# Side-chain chemistry at the interface of a PilI minibinder

A protein surface that mixes nonpolar side chains with exposed backbone poses a chemical problem: a binder has to shield the first from water without stranding the polar groups of the second. The target here, the twitching motility protein PilI from Cellvibrionaceae (possibly a single domain of it), presents such a site, formed mostly of strands and loops.

The target sequence: MSSNEGFQALLDLAAKTRTNSLPIPAEGDEAPRQSGIGFSLLGRRFIAPMGQIAEMLEIPPSTRLPGVQPWVIGLANVRGRLLPLFDMAVFFGGTSLGQRRQQRALVIDTDQLYSGLVVDQAYGMQHFTSDLYKEHVDDVPDAVAPFVKGGYVDASGVSWALFDMYAIANFSKFMNAASA

The starting design, a 93-residue minibinder: SFDEELYEAVMEALEDLKEEVTRENVERAMELVDRLAEANGFPEEDREVLRMIFEELLNQGEYMSENQIKFAVNLLEQIVNALMEEAEEAEED

Predicted structure:
């Protein structure tokens, strides 16, 4: 039931503000492989579904914003567009564990959000077969857990939590950047 | 040096901008925010941030979605209100 509807939910995302229905590949797609963007945050490896990340950037220079939460890094000019940058480790109540040169901005570009989500490290595109999917994943920080939709364990035994980037774009706390 | 009429005009112009992005609406909001910033002594660094956001709306607004525009305008409101609170606190002494 959910596999074909999950694919349709991804097609509807631009028009709606709801969490994508993930983890089960569409039956008719002939896609035993799943692809996504690998990254680390708070000492844990994650994968974002294919298509949720518009691009991946080295952290661009940015201008500080007055009166904003500590997880708001600033505004960067990326090819003539202003890109807000958010420190996702701080947003989830931690601190960045990566060296600055390893950090990357994962760009979300939807009708709801245009921003760079700064993560500890990015590993680029990762590929898994659908049989590697696990509905439950261990060792996910509590603050991050609501955005995790299962995960994968690769051939080397490394666990990757499937992170729904669109769910965070619709999270009300994330949308209120001003200091209280 | 708080001017309540000017503040209300700024908030109305920003609300109009959420509903319709036109060059006229952006330039009006930008001018009113600049006057509010001058009247309340906003630091130049912070005034430049406000200008950057307005310039994005002016130059790129026709390519932005309705929700992206609302986000940008909400950010302007939040920054203005934070700076107004800072200006008021500075004058209490």
């Amino acid at each position: 039931m959910s596999s074909n509807e999950g694919f349709q939910a991804l097609l509807d995302l631009a028009a709606k503000t709801r969490t994508n229905s993930l983890p089960i590949p569409a039956e008719g797609d002939e896609a035993p492989r799943q692809s996504g963007i690998g990254f680390s945050l708070l000492g844990r490896r994650f994968i974002a579904p294919m298509g949720q990340i518009a691009e991946m950037l080295e952290i661009p220079p940015s201008t500080r914003l007055p009166g904003v939460q500590p997880w708001v890094i600033g505004l960067a000019n990326v090819r003539g567009r202003l890109l807000p940058l958010f420190d996702m480790a701080v947003f989830f109540g931690g601190t960045s564990l990566g060296q600055r040169r390893q950090q990357r901005a994962l760009v979300i570009d939807t009708d709801q959000l245009y921003s760079g989500l700064v993560v500890d490290q990015a590993y680029g595109m990762q590929h898994f077969t659908s049989d590697l999917y696990k509905e439950h994943v261990d060792d996910v920080p509590d603050a991050v857990a609501p955005f995790v939709k299962g995960g994968y364990v690769d051939a080397s035994g490394v666990s990757w939590a499937l992170f729904d980037m669109y769910a965070i774009a619709n999270f009300s706390k994330f949308m209120n950047a001003a200091s209280a | 040096s708080f001017d309540e009429e000017l503040y209300e005009a700024v908030m109305e112009a920003l609300e109009d901008l959420k509903e319709e992005v036109t060059r006229e609406n952006v330039e009006r909001a930008m001018e009113l925010v600049d006057r509010l910033a001058e009247a309340n002594g906003f630091p130049e660094e912070d005034r430049e941030v406000l200008r950057m956001i307005f310039e994005e709306l002016l130059n790129q607004g026709e390519y932005m979605s309705e929700n992206q525009i609302k986000f940008a305008v909400n950010l302007l409101e939040q920054i203005v209100n934070a700076l107004m609170e800072e200006a008021e606190e500075a004058e209490e002494d």

The binder meets PilI mainly through its third and fourth helices, and each new design is built on the running best and compared with it. All structures, and the effects of all swaps, are computed predictions rather than measurements.

## F71E and Q78R

After F71E and Q78R, the predicted affinity for PilI is far lower. In the starting binder, Phe71 and Gln78, both in helix 4, touch the target's Met175 and Ala178 respectively, and Gln78 also hydrogen-bonds to the Ala178 backbone. The variant cannot be placed reliably on PilI. Bringing charge to these nonpolar neighbours may be costly, but the effects of the two swaps cannot be separated.

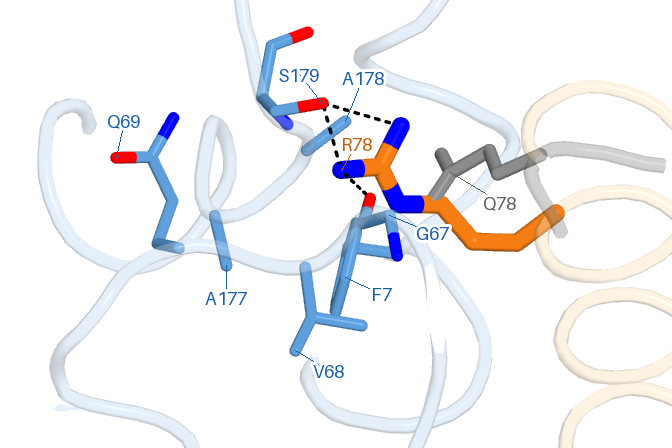
Q78R near the target's Gly67, Val68 and Ala178, with the old side chain gray, the new one orange and target residues blue. Only one of the repeated predictions is pictured each time, with dashes for its possible hydrogen bonds; the text follows the consensus of the predictions, so the two can differ.

## I79E

If the binder is edited by I79E, it is expected to bind much less strongly. Ile79, in helix 4, rests against the target's loop residue Pro66, whereas the glutamate variant yields no dependable binding geometry. A carboxylate probably pays heavily for shedding water beside a proline, which cannot donate a hydrogen bond in return.

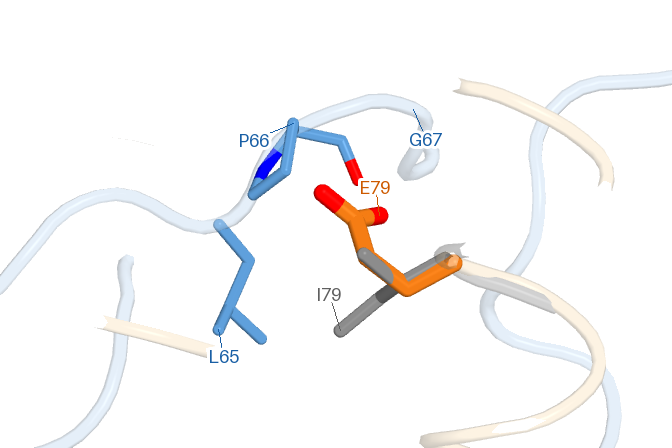
I79E, overlaid on the earlier design's pose, beside the target's Leu65, Pro66 and Gly67.

## Q78T

Grafting Q78T onto the running best improves its predicted grip. Threonine gives up the glutamine's hydrogen bond to the backbone of the target's Ala178 but still touches that residue. A compact side chain may fit here at less cost than a long, flexible one. This design becomes the running best.

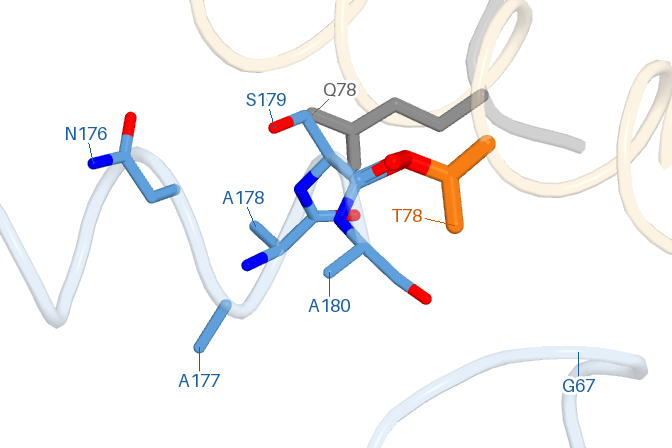
Q78T beside the target's Gly67 and Asn176 to Ala180.

## A72F

After A72F, the computed affinity is much higher. Ala72, in helix 4, has no persistent contact with PilI, but phenylalanine reaches the target's strand residues Leu82 and Pro84. The binder's Asn67 also gains contact with the target's Met175. The ring plausibly covers nonpolar surface that a methyl group leaves unused, and the swap is carried forward.

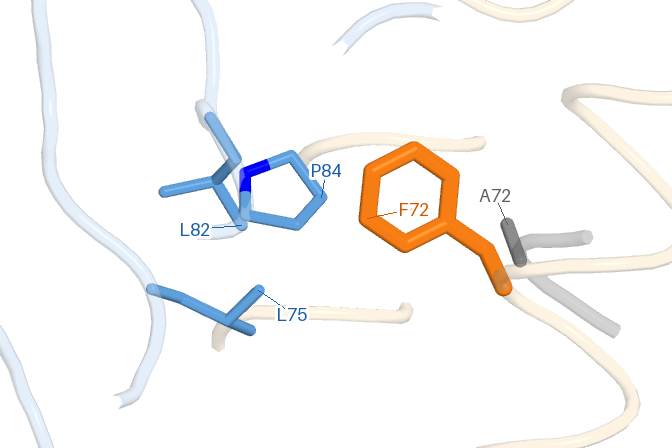
A72F with the target's Leu75, Leu82 and Pro84.

## E66P

With E66P, the binder is predicted to bind about as strongly. Neither glutamate nor proline at this position, near the start of helix 4, makes lasting contact with PilI. Proline is often tolerated in a helix's first turn, which may explain the indifference. Glu66 stays.

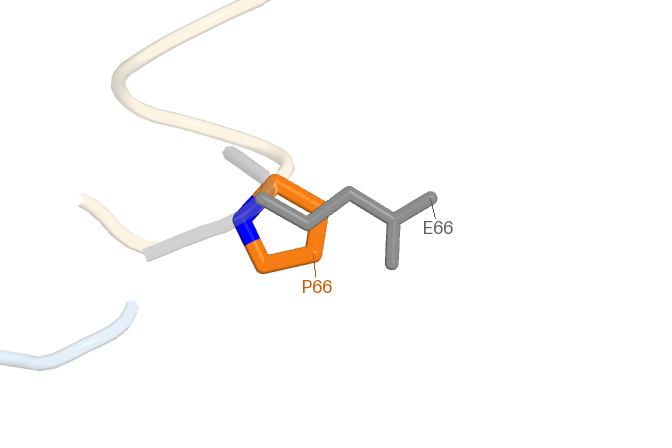
E66P, with no target residue close enough to be drawn.

## L75V

Introducing L75V leaves the modelled grip essentially unchanged. Like leucine, valine at this helix 4 position touches the target's Leu65. Nearby contacts shift: the binder's Phe71 gains the target's Ala177, Phe72 trades Pro84 for the target's Leu75, and Gln68 loses its hydrogen bond to the target's Thr110 backbone. These changes may offset one another, and the binder keeps its leucine.

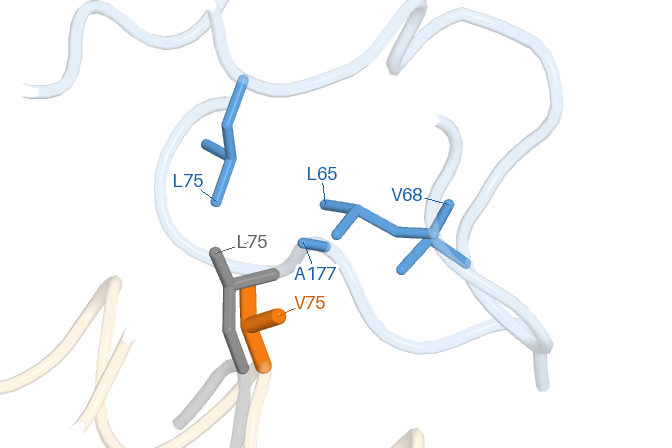
L75V among the target's Leu65, Val68, Leu75 and Ala177.

## I79Q

After I79Q, the predicted affinity is lower. Glutamine replaces isoleucine's nonpolar contact with the target's Pro66 by a hydrogen bond to that residue's backbone. Together with I79E, this suggests that covering the proline ring is worth more than a polar interaction here. Ile79 is retained.

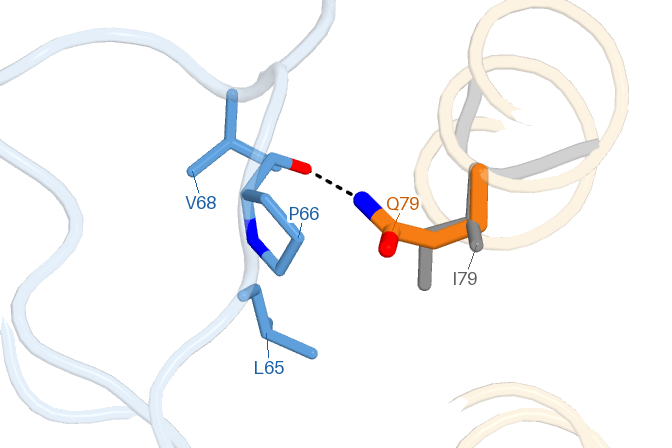
I79Q beside the target's Leu65, Pro66 and Val68.

## F72Q and T78R

If the binder receives both F72Q and T78R, it is expected to bind far less strongly. Gln72 only grazes the target's Leu82, where phenylalanine covers both Leu82 and Pro84. Thr78 nestles against the target's Gly67, Val68 and Ala178, whereas Arg78 stretches along Ala178 to Ala180 and hydrogen-bonds to the backbones of Gly67 and Ala180. The binder's Asn67 loses contact with Met175.

Given the result of A72F, removing the ring is a plausible cause, although arginine's share is unknown. The new hydrogen bonds do not rescue the pair, and neither swap is kept.

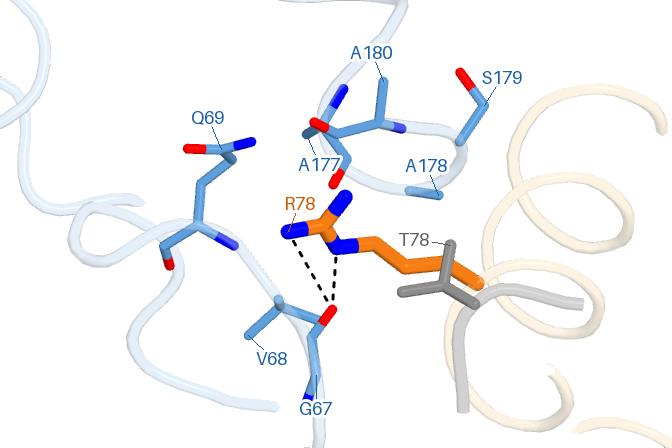
T78R with the target's Gly67 to Gln69 and Ala177 to Ala180.

## I53L

Grafting I53L onto the running best leaves its predicted grip much the same. Both isomers reach from helix 3 to the target's strand residue Leu75, so the position of the branch seems to matter little. Ile53 stays.

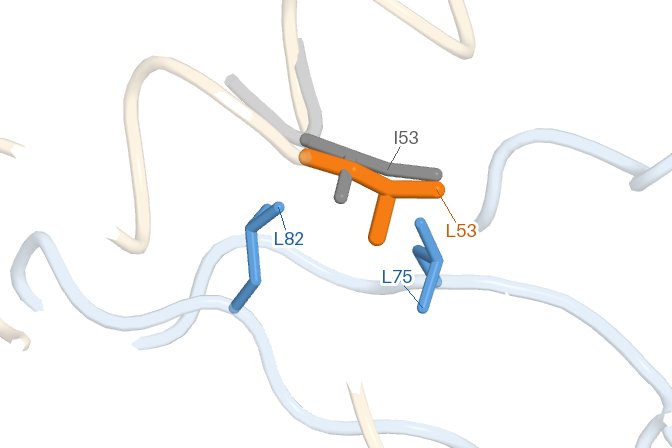
I53L near the target's Leu75 and Leu82.

## F71V

After F71V, the modelled affinity is lower. In the running best, Phe71 lies against the target's Pro84 and Phe86, while valine merely brushes Pro84. The binder's Thr78 gains a hydrogen bond to the target's Ala178 backbone, apparently without compensating. Nonpolar character alone seems insufficient without the ring's reach, and Phe71 is retained.

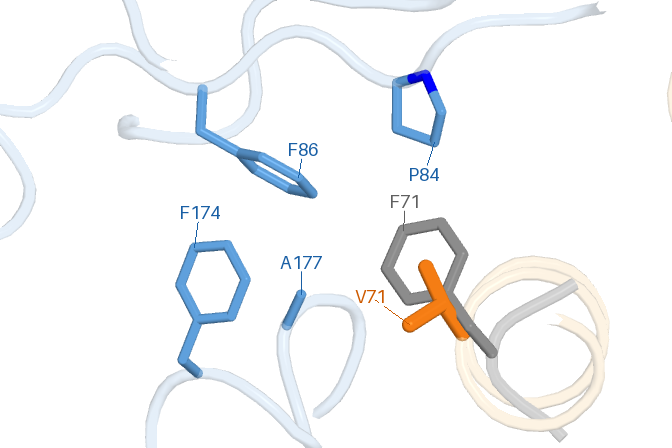
F71V with the target's Pro84, Phe86, Phe174 and Ala177.

## E56L

If the binder is edited by E56L, it is predicted to bind much less strongly. Glu56, in helix 3, touches the target's Arg81 and Leu82 and hydrogen-bonds to the Leu82 backbone. Leucine keeps only the side-by-side contact with Leu82, and the binder's Asn67 loses Met175. Leaving the strand's backbone without its polar partner is a likely cost. The swap is discarded.

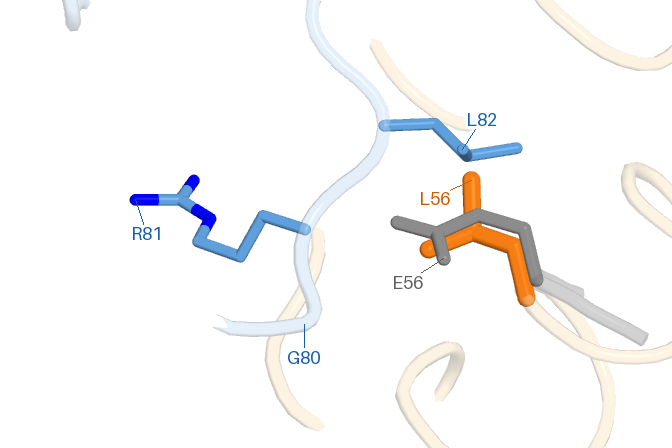
E56L beside the target's Gly80, Arg81 and Leu82.

## E56W

Placing E56W in the running best loosens its predicted grip. Tryptophan still touches the target's Arg81 and Leu82, but hydrogen-bonds to the Gly80 backbone instead of the Leu82 backbone. Asn67 of the binder again loses Met175. The indole can donate a hydrogen bond but cannot stand in for a carboxylate acceptor, which may be why it falls short of glutamate, though by less than leucine does. Glu56 remains.

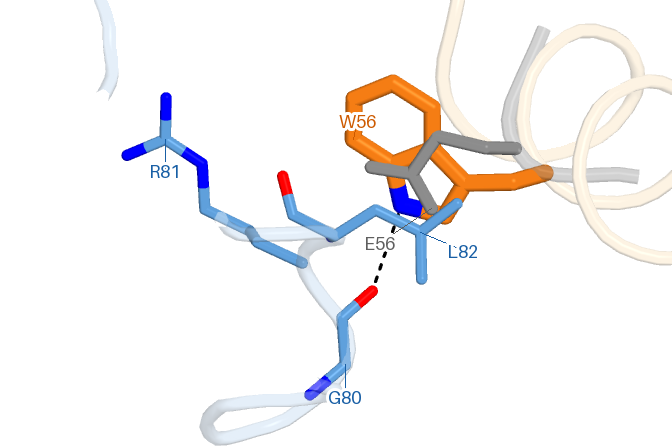
E56W against the target's Gly80, Arg81 and Leu82.

## I53M

After I53M, the computed affinity is about the same. Methionine preserves the contact with the target's Leu75. Elsewhere, the binder's Asp46 and Gln60 reach the target's Pro66 and Arg81 respectively, and its Gln68 hydrogen-bonds to Asp109. Meanwhile, both interface phenylalanines lose Pro84 and Asn67 loses Met175. The rearrangement brings no clear net benefit, so Ile53 stays.

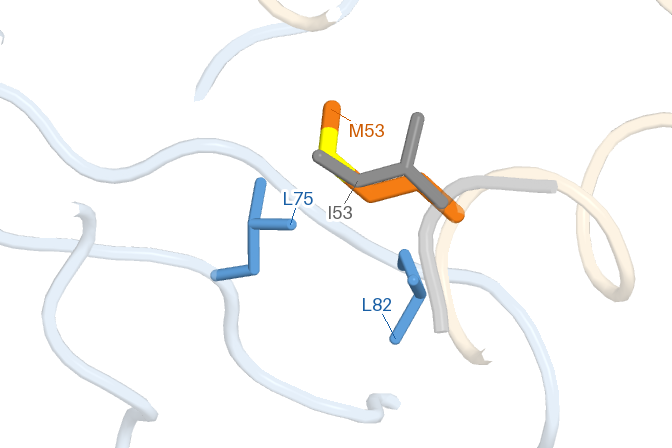
I53M near the target's Leu75 and Leu82.

## Q68S

With Q68S, the binder is expected to bind about as strongly. Gln68, in helix 4, hydrogen-bonds to the target's Thr110 backbone and leans on Tyr114, while serine only skims Gln112, Leu113 and Tyr114. The contacts do not explain why this loss costs so little. Gln68 is kept.

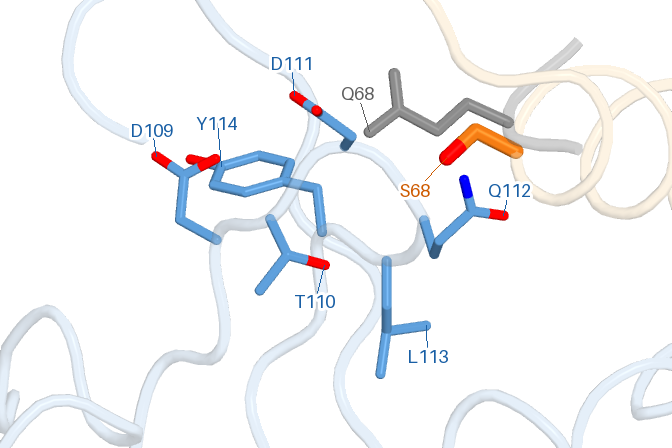
Q68S beside the target's Asp109 to Tyr114.

## A39L and E56D

Grafting A39L and E56D onto the running best improves its predicted grip. Position 39, in helix 2, has no sustained contact with PilI as either residue. Asp56 preserves the contact with the target's Leu82 and the hydrogen bond to its backbone, but leaves Arg81, which the binder's Gln60 now touches. Asn67 loses Met175 here too, suggesting that this contact is dispensable.

The shorter carboxylate may hold the backbone with less flexibility, or Leu39 may steady the binder's fold, but neither swap is tested alone. Both are carried forward.

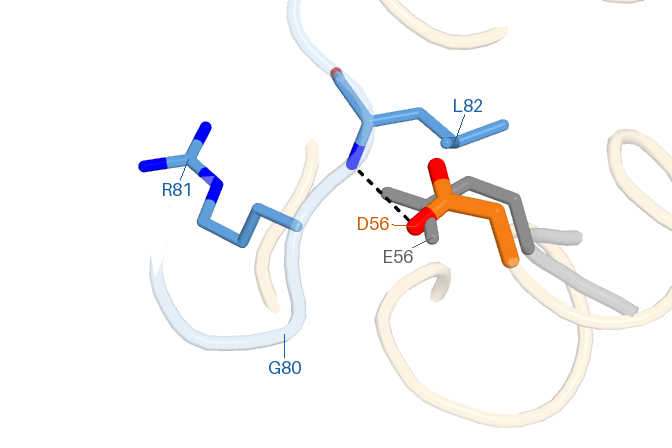
E56D with the target's Gly80, Arg81 and Leu82.

## The final design

The best design overall combines A39L, E56D, A72F and Q78T. Its interface is modelled with confidence, and it is predicted to bind far more strongly than the starting design.

Its sequence: SFDEELYEAVMEALEDLKEEVTRENVERAMELVDRLAELNGFPEEDREVLRMIFEDLLNQGEYMSENQIKFFVNLLETIVNALMEEAEEAEED

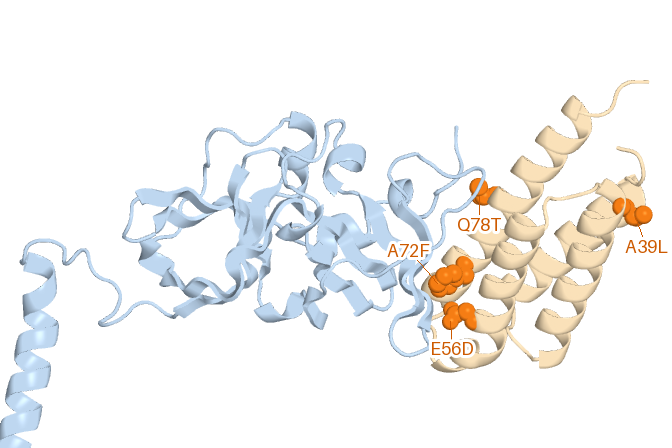
The final complex, with PilI pale blue, the binder pale orange and the side chains that differ from the start as orange spheres.

## What PilI asks of a binder

The predictions favor aromatic rings at binder positions 71 and 72, covering the target's Leu82, Pro84 and Phe86, and a nonpolar side chain such as isoleucine at 79, against Pro66. They also favor a carboxylate at 56, bonded to the target's Leu82 backbone, and a compact threonine at 78, beside Ala178. Binder positions 53 and 75 accept the nonpolar alternatives tried, while 66 tolerates proline and 68 serine.

The swaps to avoid, on these predictions, are those that shrink the side chains at 71 or 72, put glutamate or glutamine at 79, or replace the carboxylate at 56 with a hydrophobic group. Arginine at 78 is suspect but appears only alongside other swaps. A new hydrogen bond is not in itself a predicted gain, especially when it comes at the price of covering nonpolar surface.